# Designing a nanobody against an Enterobacteriaceae cytoplasmic protein

The surface covered by this nanobody had two parts. One was a helical stretch of the target on which arginines lay beside leucine and isoleucine, mixing positive charge with hydrophobic area. The other was a group of neighboring strands and loops. The target is a cytoplasmic protein from Enterobacteriaceae, and the sequence used may be just one domain of it. All structures and outcomes here were computed, so they describe predictions and not measured affinities.

Target sequence: MTLSFITRWRDELPATYTALSPTPLNNARLIWHNTELANTMSIPSSLFKNGAGVWGGETLLPSMSLLAQVYSGHQFGIWAGQLGDGRGILLGEQLLADGTTMDWHLKGAGLTPYSRMGDGRAVLRSTIRESLVSEAMHYLGIPTTRALSIVTSDSPVYRETVEPGAMLMRVAPSHALWSFRTFLLSPRAGKGSSVG

Starting nanobody (VHH): QVQLVESGGGLVQPGGSLRLSCVDSRSLSSVFLANWYRQAPGKERELVAALIFKDNTIYADSVKGRFTISRDNAKNTVYLQMRDLKPEDTAVYYCNLAYLTSPDDDPWGQGTQVTVSS

Here is the predicted structure of the unmutated complex.
């Protein structure tokens, strides 16, 4: 029943993040979750019954430690699809029964110090498309981050037109982030592209 | 150029009903999000209803219980059934479809005018 989270990124990579809570969306509501994935991660079904909750960044689960991480696809140029784009907050590293860990990233959770030109938000349309694509890739056997939940809202997000703001919970095995560890701690990690 | 056509608007008395249709030359099979927006004179375009895949819906508070979005893939059509129409519903109504297989930048159609006059 109890989810278990560890704080390895926080404890071992102190120069790579800012502690930061999500900024809630207006009238946020859960519209979809990945039941099969949640079951394999031993997430209680009751967590999906009370509106947005953790899925909309409104509450925390015990042992979560909220980090806006410094990395983004824009800083490395070629890896953005697997590790995020600077619009997300790491909520926790879930310890699974087999001893491996799964990172929970909440995308669209508001501005971070690393949200360069953006508003820290995601629109519902792109959130659904991203989720469909990643789940399709998974079922085709292509390694990818997984989509766990989608929250929509009444918050206006301005793009070509006003669209509903949304949040996506993405999950990925923690080892993908740890393969960056040497790069992030090198003398060159702080030199990321100054091109915006 | 994408040819999305809205139809079914018209002049109706308060309390009346209309059904709007949205037809696209492309198959709806890859549409994952269908939207109806409306724009009244002097106001910004606002979301009225959305249909996520086949059965998850979002409605603006002002239309809940009165409007129903639906789709019929065999007829290649998305609908907005409007009941109990009010003068505040007067606007041009626009359909917007998001396709998994194409970029996000579909142009807006011409829309269909709905006028509710007492």
């Amino acid at each position: 029943m109890t989810l278990s989270f560890i704080t390895r990124w926080r404890d071992e990579l102190p120069a790579t993040y800012t502690a930061l809570s999500p900024t809630p969306l207006n009238n946020a509501r859960l519209i979809w979750h990945n039941t099969e994935l949640a079951n394999t991660m031993s997430i209680p079904s009751s967590l999906f019954k009370n509106g947005a909750g953790v899925w909309g960044g409104e509450t925390l689960l015990p042992s979560m430690s909220l980090l806006a991480q410094v990395y983004s696809g824009h800083q490395f140029g070629i890896w953005a699809g697997q590790l995020g784009d600077g619009r997300g907050i790491l909520l926790g590293e879930q310890l699974l029964a087999d001893g491996t860990t799964m990172d929970w990233h909440l995308k669209g959770a508001g501005l971070t110090p690393y949200s360069r030109m953006g508003d820290g938000r995601a629109v519902l349309r792109s959130t659904i498309r991203e989720s469909l694509v990643s789940e399709a890739m998974h079922y085709l056997g292509i390694p990818t981050t997984r989509a766990l939940s989608i929250v929509t809202s009444d918050s206006p997000v301005y793009r070509e037109t006003v669209e509903p703001g949304a949040m996506l919970m993405r999950v990925a095995p923690s080892h993908a982030l740890w393969s960056f560890r040497t790069f992030l701690l090198s003398p060159r990690a702080g030199k990321g592209s100054s091109v915006g | 150029q994408v040819q999305l056509v809205e139809s079914g608007g018209g002049l109706v008395q308060p309390g009346g009903s209309l059904r709007l249709s949205c037809v696209d030359s492309r198959s709806l099979s890859s549409v994952f999000l269908a939207n109806w927006y409306r724009q009244a004179p002097g106001k910004e375009r606002e979301l009225v209803a959305a249909l996520i895949f086949k059965d998850n819906t979002i409605y603006a508070d002002s239309v809940k219980g009165r409007f129903t979005i639906s789709r019929d893939n065999a007829k290649n059509t998305v609908y907005l059934q409007m009941r109990d129409l009010k003068p505040e519903d007067t606007a041009v109504y626009y359909c917007n479809l998001a396709y998994l297989t194409s970029p996000d930048d579909d142009p807006w159609g011409q829309g269909t005018q709905v006028t509710v006059s007492s």

Residues are numbered sequentially along each chain, not by an antibody numbering scheme.

In the starting model, the binder's CDR1 lay against the helix, with F32 on the target's I128, R129 and L132, and L33 on R125 and I128. From CDR2, I52 met the target's I31 and I128, F53 met L132, and I58 met T152. CDR3 engaged the arginines through A98, Y99, S102 and D104. The framework also took part, placing L47 against the target's P164 and W108 against T161.

Each trial made one or more substitutions in the best design so far, called the incumbent, and was judged against it.

## The CDR loops along the helix

Trial 1 made A34M, and the predicted effect was negative. The binder's A34, in CDR1, had no consistent contact with the target, yet the methionine variant could not be docked with confidence. No lost contact explains this. The longer side chain may have disturbed the support for the adjacent F32 and L33.

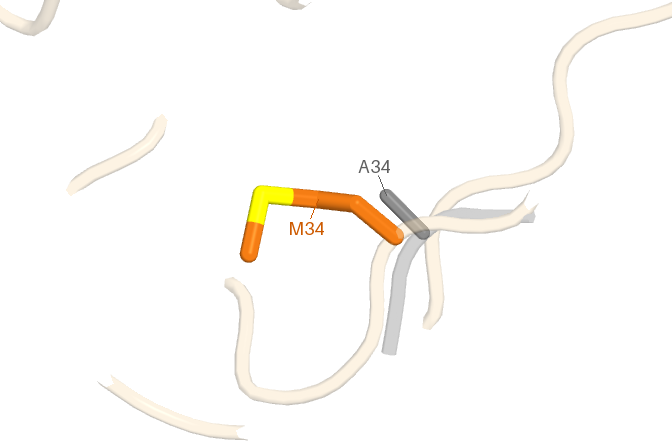
A34M is shown with no target residue near enough to draw; in the close-ups, old side chains are gray, new ones orange and target residues blue. Only one of the repeated predictions is pictured each time, with dashes for its possible hydrogen bonds; some don't hold up in repeat predictions, and the text doesn't count them.

In trial 2, I58Y/A98E had a strongly negative predicted effect. The binder's I58 had rested on the target's T152 and A98 on R125, and the variant had no reliable binding pose. A glutamate beside an arginine looks attractive, but a salt bridge needs room and suitable geometry, which a site occupied by alanine may not offer. Tyrosine could equally have been too large at 58, and the trial did not separate the two.

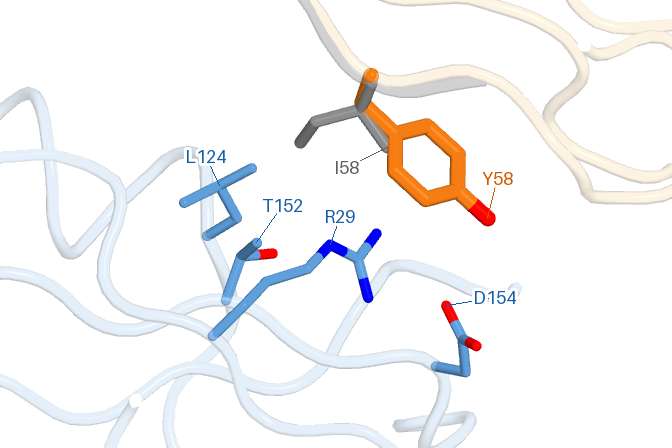
I58Y, laid onto the earlier design's pose, is shown with the target's R29, L124, T152 and D154.

Trial 3 tested F32W alone, with a strongly negative predicted effect. The binder's phenylalanine had lain across the target's I128, R129 and L132, and with tryptophan the placement of the nanobody became uncertain. Both side chains are aromatic, so the likely difficulty was fitting the larger indole against the helix.

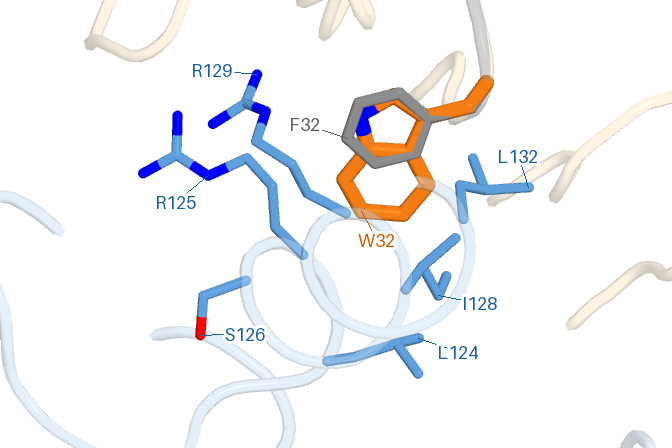
F32W, overlaid on the earlier pose, is shown near the target's R125, I128, R129 and L132.

For L33V/Y99I/D104N in trial 4, the predicted effect was strongly negative. The binder's L33 had touched the target's R125 and I128, Y99 had made a backbone hydrogen bond to R129, and D104 had leaned on R125 while forming a salt bridge with R129. No dependable pose remained. Valine shortens the hydrophobic reach, isoleucine may alter the loop backbone, and asparagine removes the charge. Any of these could have contributed.

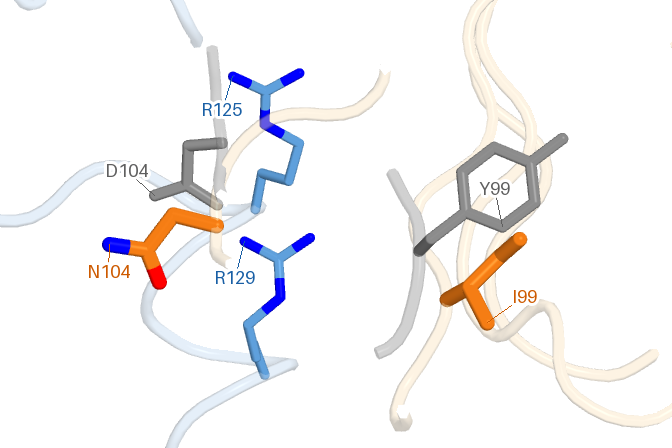
D104N and Y99I are shown with the target's R125 and R129.

Trial 5 combined F32L/N56S, and its predicted effect was also strongly negative. The binder's N56 had only grazed the target's I31, whereas F32 had been spread over the helix. The variant could not be placed reliably. Leucine keeps the hydrophobic character but gives up the flat ring, making it the more natural suspect, although it was not tested alone.

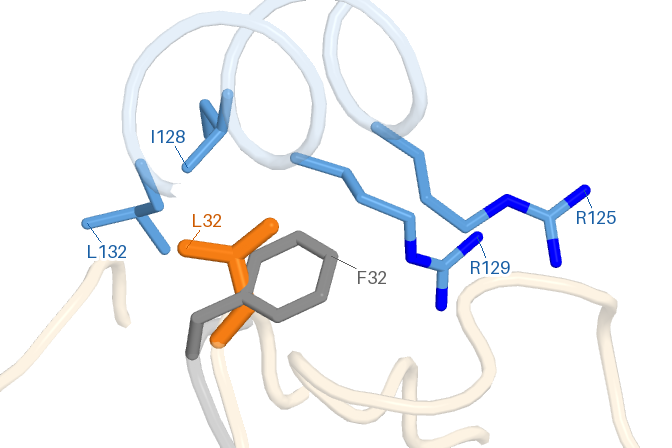
F32L, laid onto the earlier pose, is shown with the target's R125, I128, R129 and L132.

A strongly negative predicted effect followed L33V/D104Y in trial 6. The binder's L33 and D104 had both touched the target's R125, and D104 had paired with R129. Once more the model gave no trustworthy arrangement. Tyrosine can stack against arginine, but it cannot supply a countercharge. Since this trial and trial 4 both shortened L33 and neutralized D104, neither showed which loss mattered more.

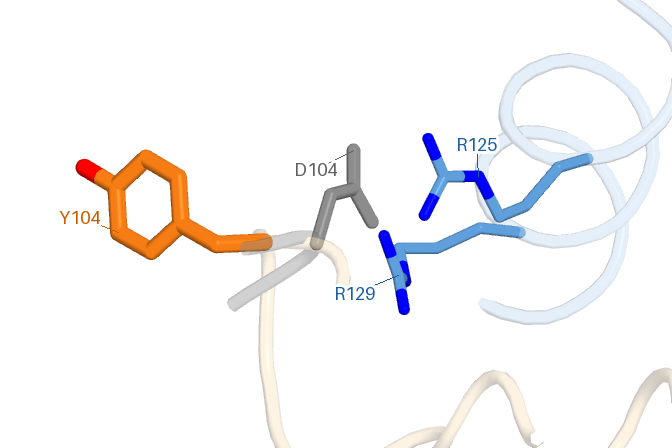
D104Y, overlaid on the earlier pose, is shown beside the target's R125 and R129.

Trial 7 introduced F32W/L33Y, and the predicted effect was negative by a wide margin. The original binder pair had covered the helix from the target's R125 to L132, while the enlarged pair gave no convincing pose. F32W had already had a similar effect alone, so the trial showed only that tyrosine at 33 did not rescue it.

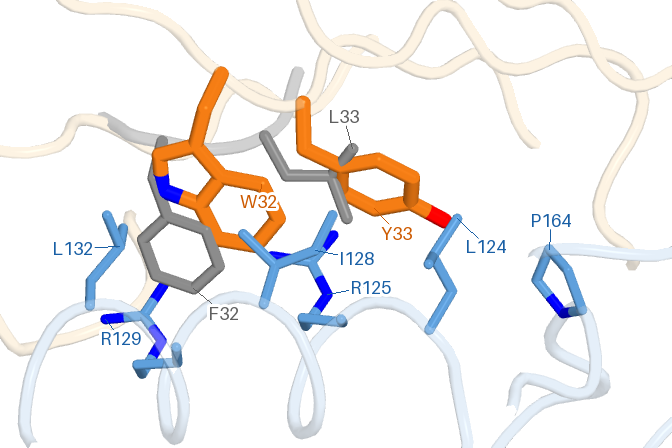
F32W and L33Y are shown with the target's L124, R125, I128, R129, L132 and P164.

With L33W by itself in trial 8, the predicted effect was strongly negative. The binder's leucine had fitted against the target's R125 and I128, and the tryptophan variant had no well-defined binding position. This isolated position 33 as sensitive. Extra hydrophobic area helps only where there is space for it, and here there was probably too little.

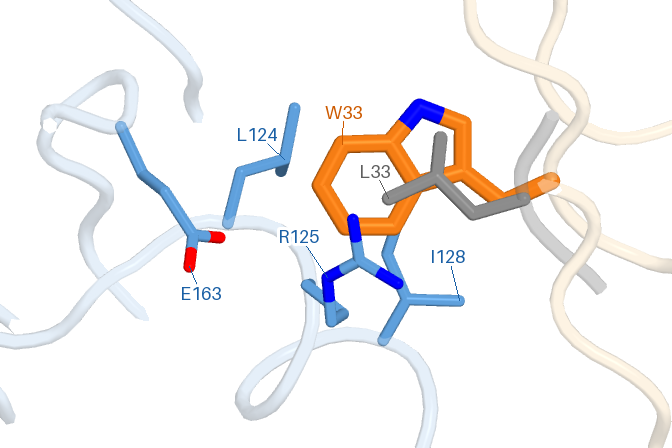
L33W is shown with the target's L124, R125, I128 and E163.

Trial 9 made L33R/A98V/Y99H, for a strongly negative predicted effect. The binder's L33 and A98 had both adjoined the target's R125, and the Y99 backbone had bonded to R129. The variant could not be confidently docked. Arginine at 33 would bring positive charge toward an already positive patch, and valine at 98 would add bulk nearby, but neither explanation was isolated. The starting design was still the incumbent.

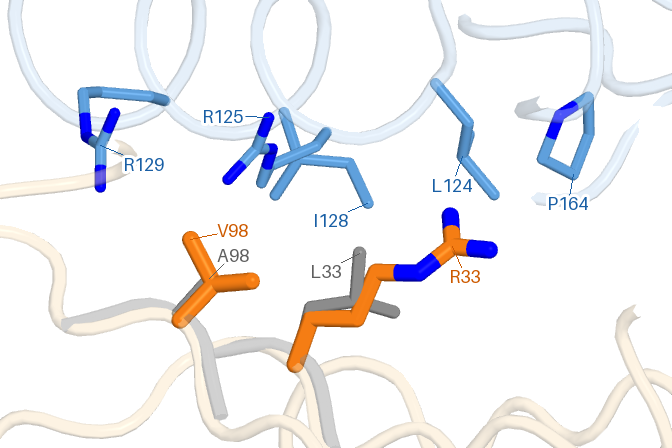
L33R and A98V, laid onto the earlier pose, are shown with the target's L124, R125, I128, R129 and P164.

## The rim of the interface

In trial 10, S102K had a positive predicted effect and became the incumbent. Position 102 in the binder's CDR3 kept its backbone hydrogen bond to the target's R129, an interaction that does not require a particular side chain. Elsewhere, framework Y37 gained a hydrogen bond to the backbone of the target's V162. A lysine near an arginine-rich patch is not an obvious improvement, and it made no new contact of its own. Any benefit was probably indirect, perhaps through a small shift in how the nanobody sat.

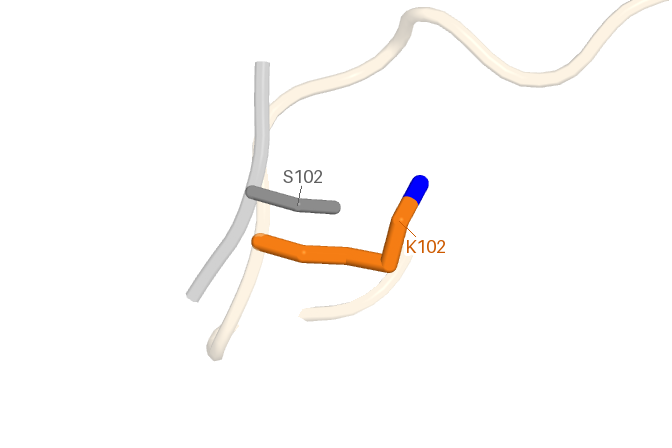
S102K is shown, with no target residue close enough to be drawn.

Trial 11 added L28F/S29F/N56S, and the predicted effect was positive. Binder positions 28 and 29, in CDR1, had no persistent target contact before or after. At 56, asparagine had by now settled against the target's I31, and serine touched it only lightly. These contacts do not explain the gain, although the phenylalanines might have influenced the shape of CDR1. All three substitutions were carried forward. That N56S was tolerated here also added to the suspicion of F32L in trial 5.

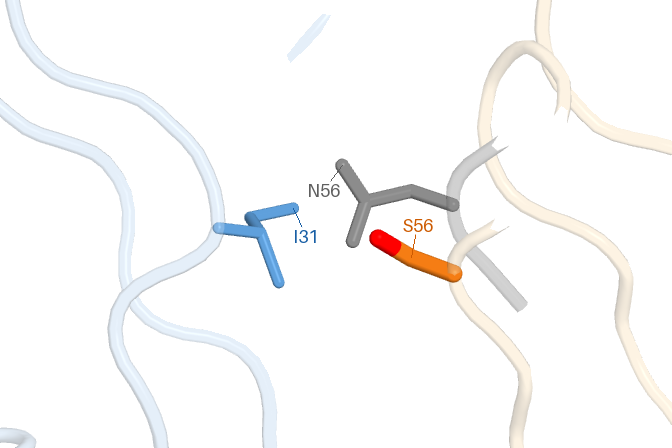
N56S is shown beside the target's I31.

K54N, in trial 12, gave a negative predicted effect. Neither lysine nor asparagine at this CDR2 position of the binder held a lasting contact with the target, so the contacts offer no explanation. The incumbent kept K54.

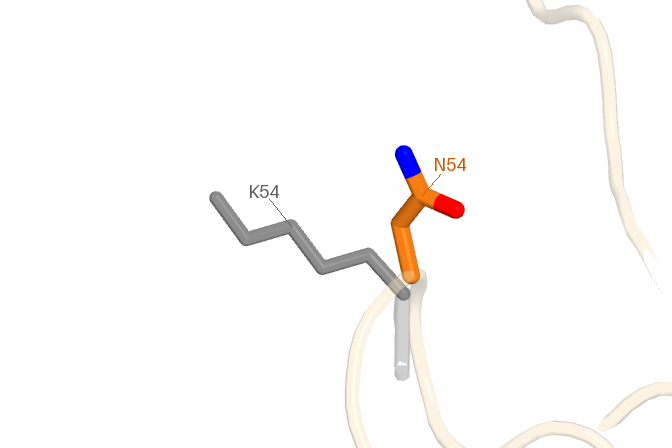
K54N is shown, with no target residue within drawing range.

## The aromatic contacts on the helix

Trial 13 paired F32Y/F53W, and the predicted effect was strongly negative. In the incumbent, the binder's F32 lay on the target's R125, I128 and R129, with F53 on I128. Tyrosine at 32 lay on I128, R129 and L132 instead, and tryptophan at 53 moved to L132. The binder's I52 gained contact with I128 but lost T152, Y37 lost its packing on T161, and T57 lost a backbone hydrogen bond to the target's R29. The larger rings appear to have shifted the nanobody at the expense of contacts beyond the helix.

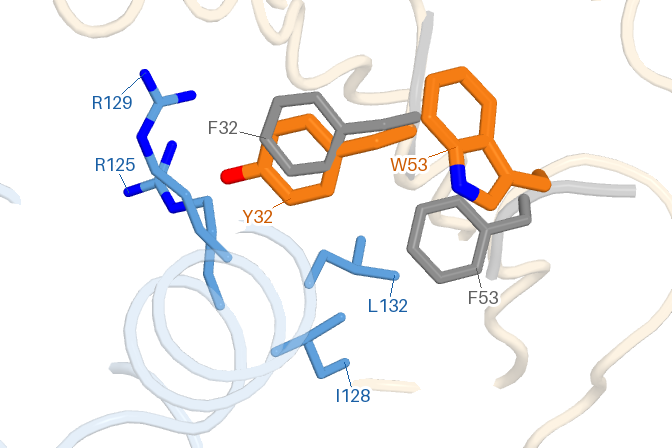
F32Y and F53W are shown with the target's R125, I128, R129 and L132, the old binder being laid onto the new pose.

The substitutions F32Y/S56T in trial 14 likewise had a strongly negative predicted effect. Locally the binder's tyrosine looked productive, with hydrogen bonds to the target's R129 and the R125 backbone, and packing on I128, R129 and L132. Threonine at 56 brushed I31 much as serine had. The binder's I52, F53 and I58 gained contacts with I128, L132 and T152, respectively, but I52 left I31 and T152, and T57 again lost its bond to the target's R29.

F32Y and these losses at T152 and R29 were common to trials 13 and 14. This suggests that accommodating the hydroxyl displaced CDR2, though F32Y was never tested alone. New hydrogen bonds did not guarantee a better predicted interface.

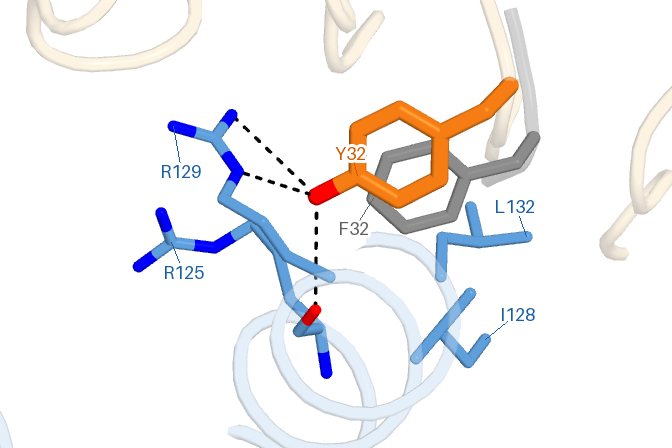
F32Y is shown with the target's R125, I128, R129 and L132.

Trial 15 made F32R/I52Y/D106Y, with a large negative predicted effect. In the incumbent, the binder's F32 covered the helix, I52 fitted against the target's I31, L124 and T152, and D106 formed salt bridges with R125 and R129. The variant had no credible pose. It put positive charge beside the arginines, removed an acid that paired with them and enlarged a packed hydrophobic residue, so several causes were plausible.

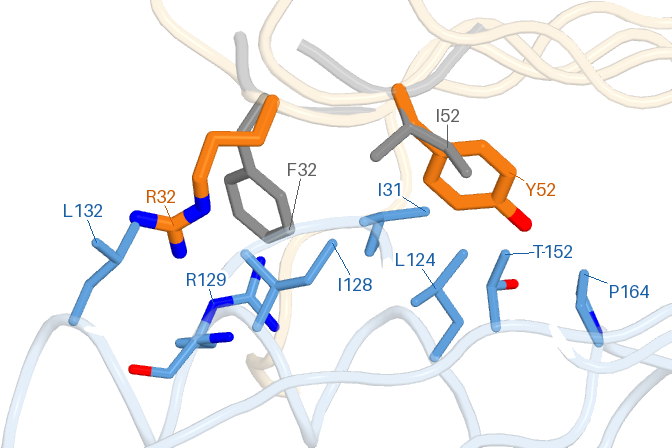
I52Y and F32R, overlaid on the earlier pose, are shown with the target's I31, L124, I128, R129, L132, T152 and P164.

## The CDR2 and CDR3 edges

For K54N/L100V in trial 16, the predicted effect was positive, and both substitutions entered the incumbent. The binder's K54 had made no regular contact, but N54 formed a hydrogen bond to the backbone of the target's I31. In CDR3, L100 had pressed on the target's L132, whereas the shorter valine only skimmed L132 and V133. The binder's F32 gained L132, I52 gained I128, and F53 reached the target's W32. In exchange, I52 gave up L124 and T152, and Y37 lost its packing on V162.

K54N alone had been negative in the same background, so its value depended on its partner. One interpretation is that trimming position 100 let the nanobody settle where the asparagine could reach the strand. L100V was not tested alone and might also have supplied the gain itself.

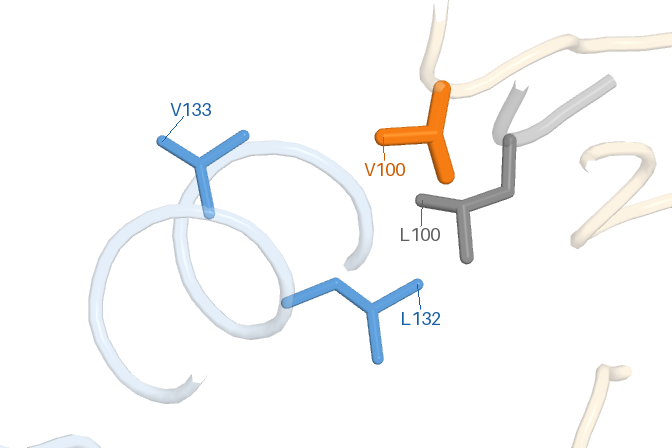
L100V is shown with the target's L132 and V133.

Trial 17 made the reversion K102S, and the predicted effect was essentially neutral. Lysine and serine at this binder position both made only glancing contact with the target's R129. The lysine that helped in trial 10 thus seemed dispensable in this background, consistent with an indirect role. The incumbent stayed, retaining K102.

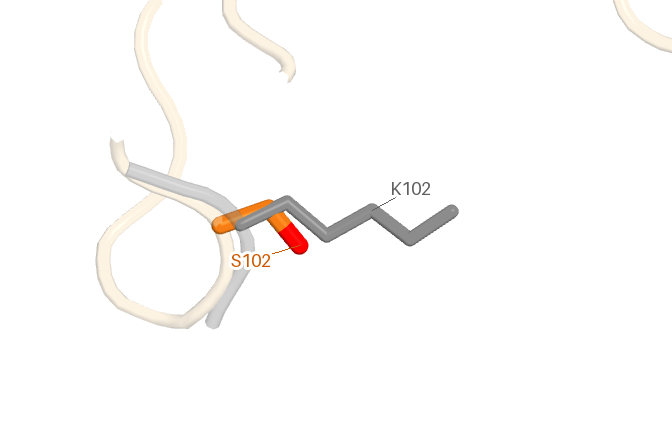
K102S is shown, with no target residue near enough to appear.

## What the target asks of a binder

The best design overall came from trial 16 and carried L28F/S29F/K54N/N56S/L100V/S102K. Its modelled interface was confident, and its predicted improvement over the start was large.

Final nanobody: QVQLVESGGGLVQPGGSLRLSCVDSRSFFSVFLANWYRQAPGKERELVAALIFNDSTIYADSVKGRFTISRDNAKNTVYLQMRDLKPEDTAVYYCNLAYVTKPDDDPWGQGTQVTVSS

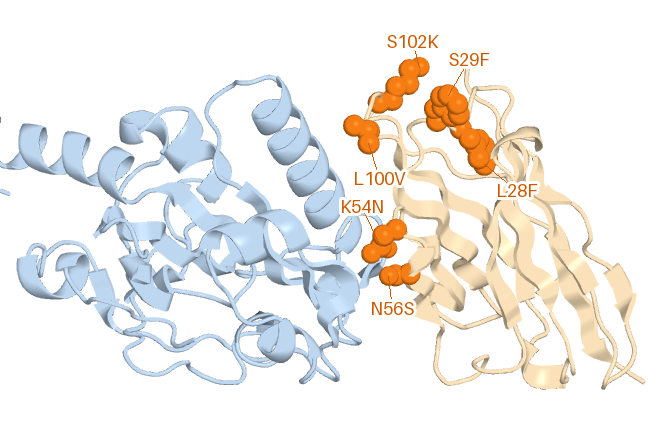
The whole final complex is shown with the target in pale blue, the binder in pale orange and side chains that differ from the start as orange spheres.

The predictions favored a closely fitted hydrophobic center against the target's R125, I128, R129 and L132. Phenylalanine at binder position 32 spanned this patch, supported by L33, I52, F53 and the small A98. Every variant that replaced any of these fared much worse, although only F32W and L33W were tested singly.

Around that center, the favored models answered the target's arginines with an acid in CDR3, D104 at the start and D106 in the final design, and with a backbone hydrogen bond from Y99. On the strand side, the small polar N54 and S56 bonded to the backbone of the target's I31, with N54 favored only alongside V100. The binder's I58 rested on T152, while framework Y37, L47 and W108 held the target's V162, P164 and T161, respectively. The binder's D61 remained near the like-charged D154 of the target, a possible liability that went untested.

The predictions argue against extra bulk at binder positions 32 to 34, and more tentatively against placing positive charge in the center or removing the acid that faces the arginines. They favor preserving the central fit and varying the rim, judging each substitution together with its neighbors.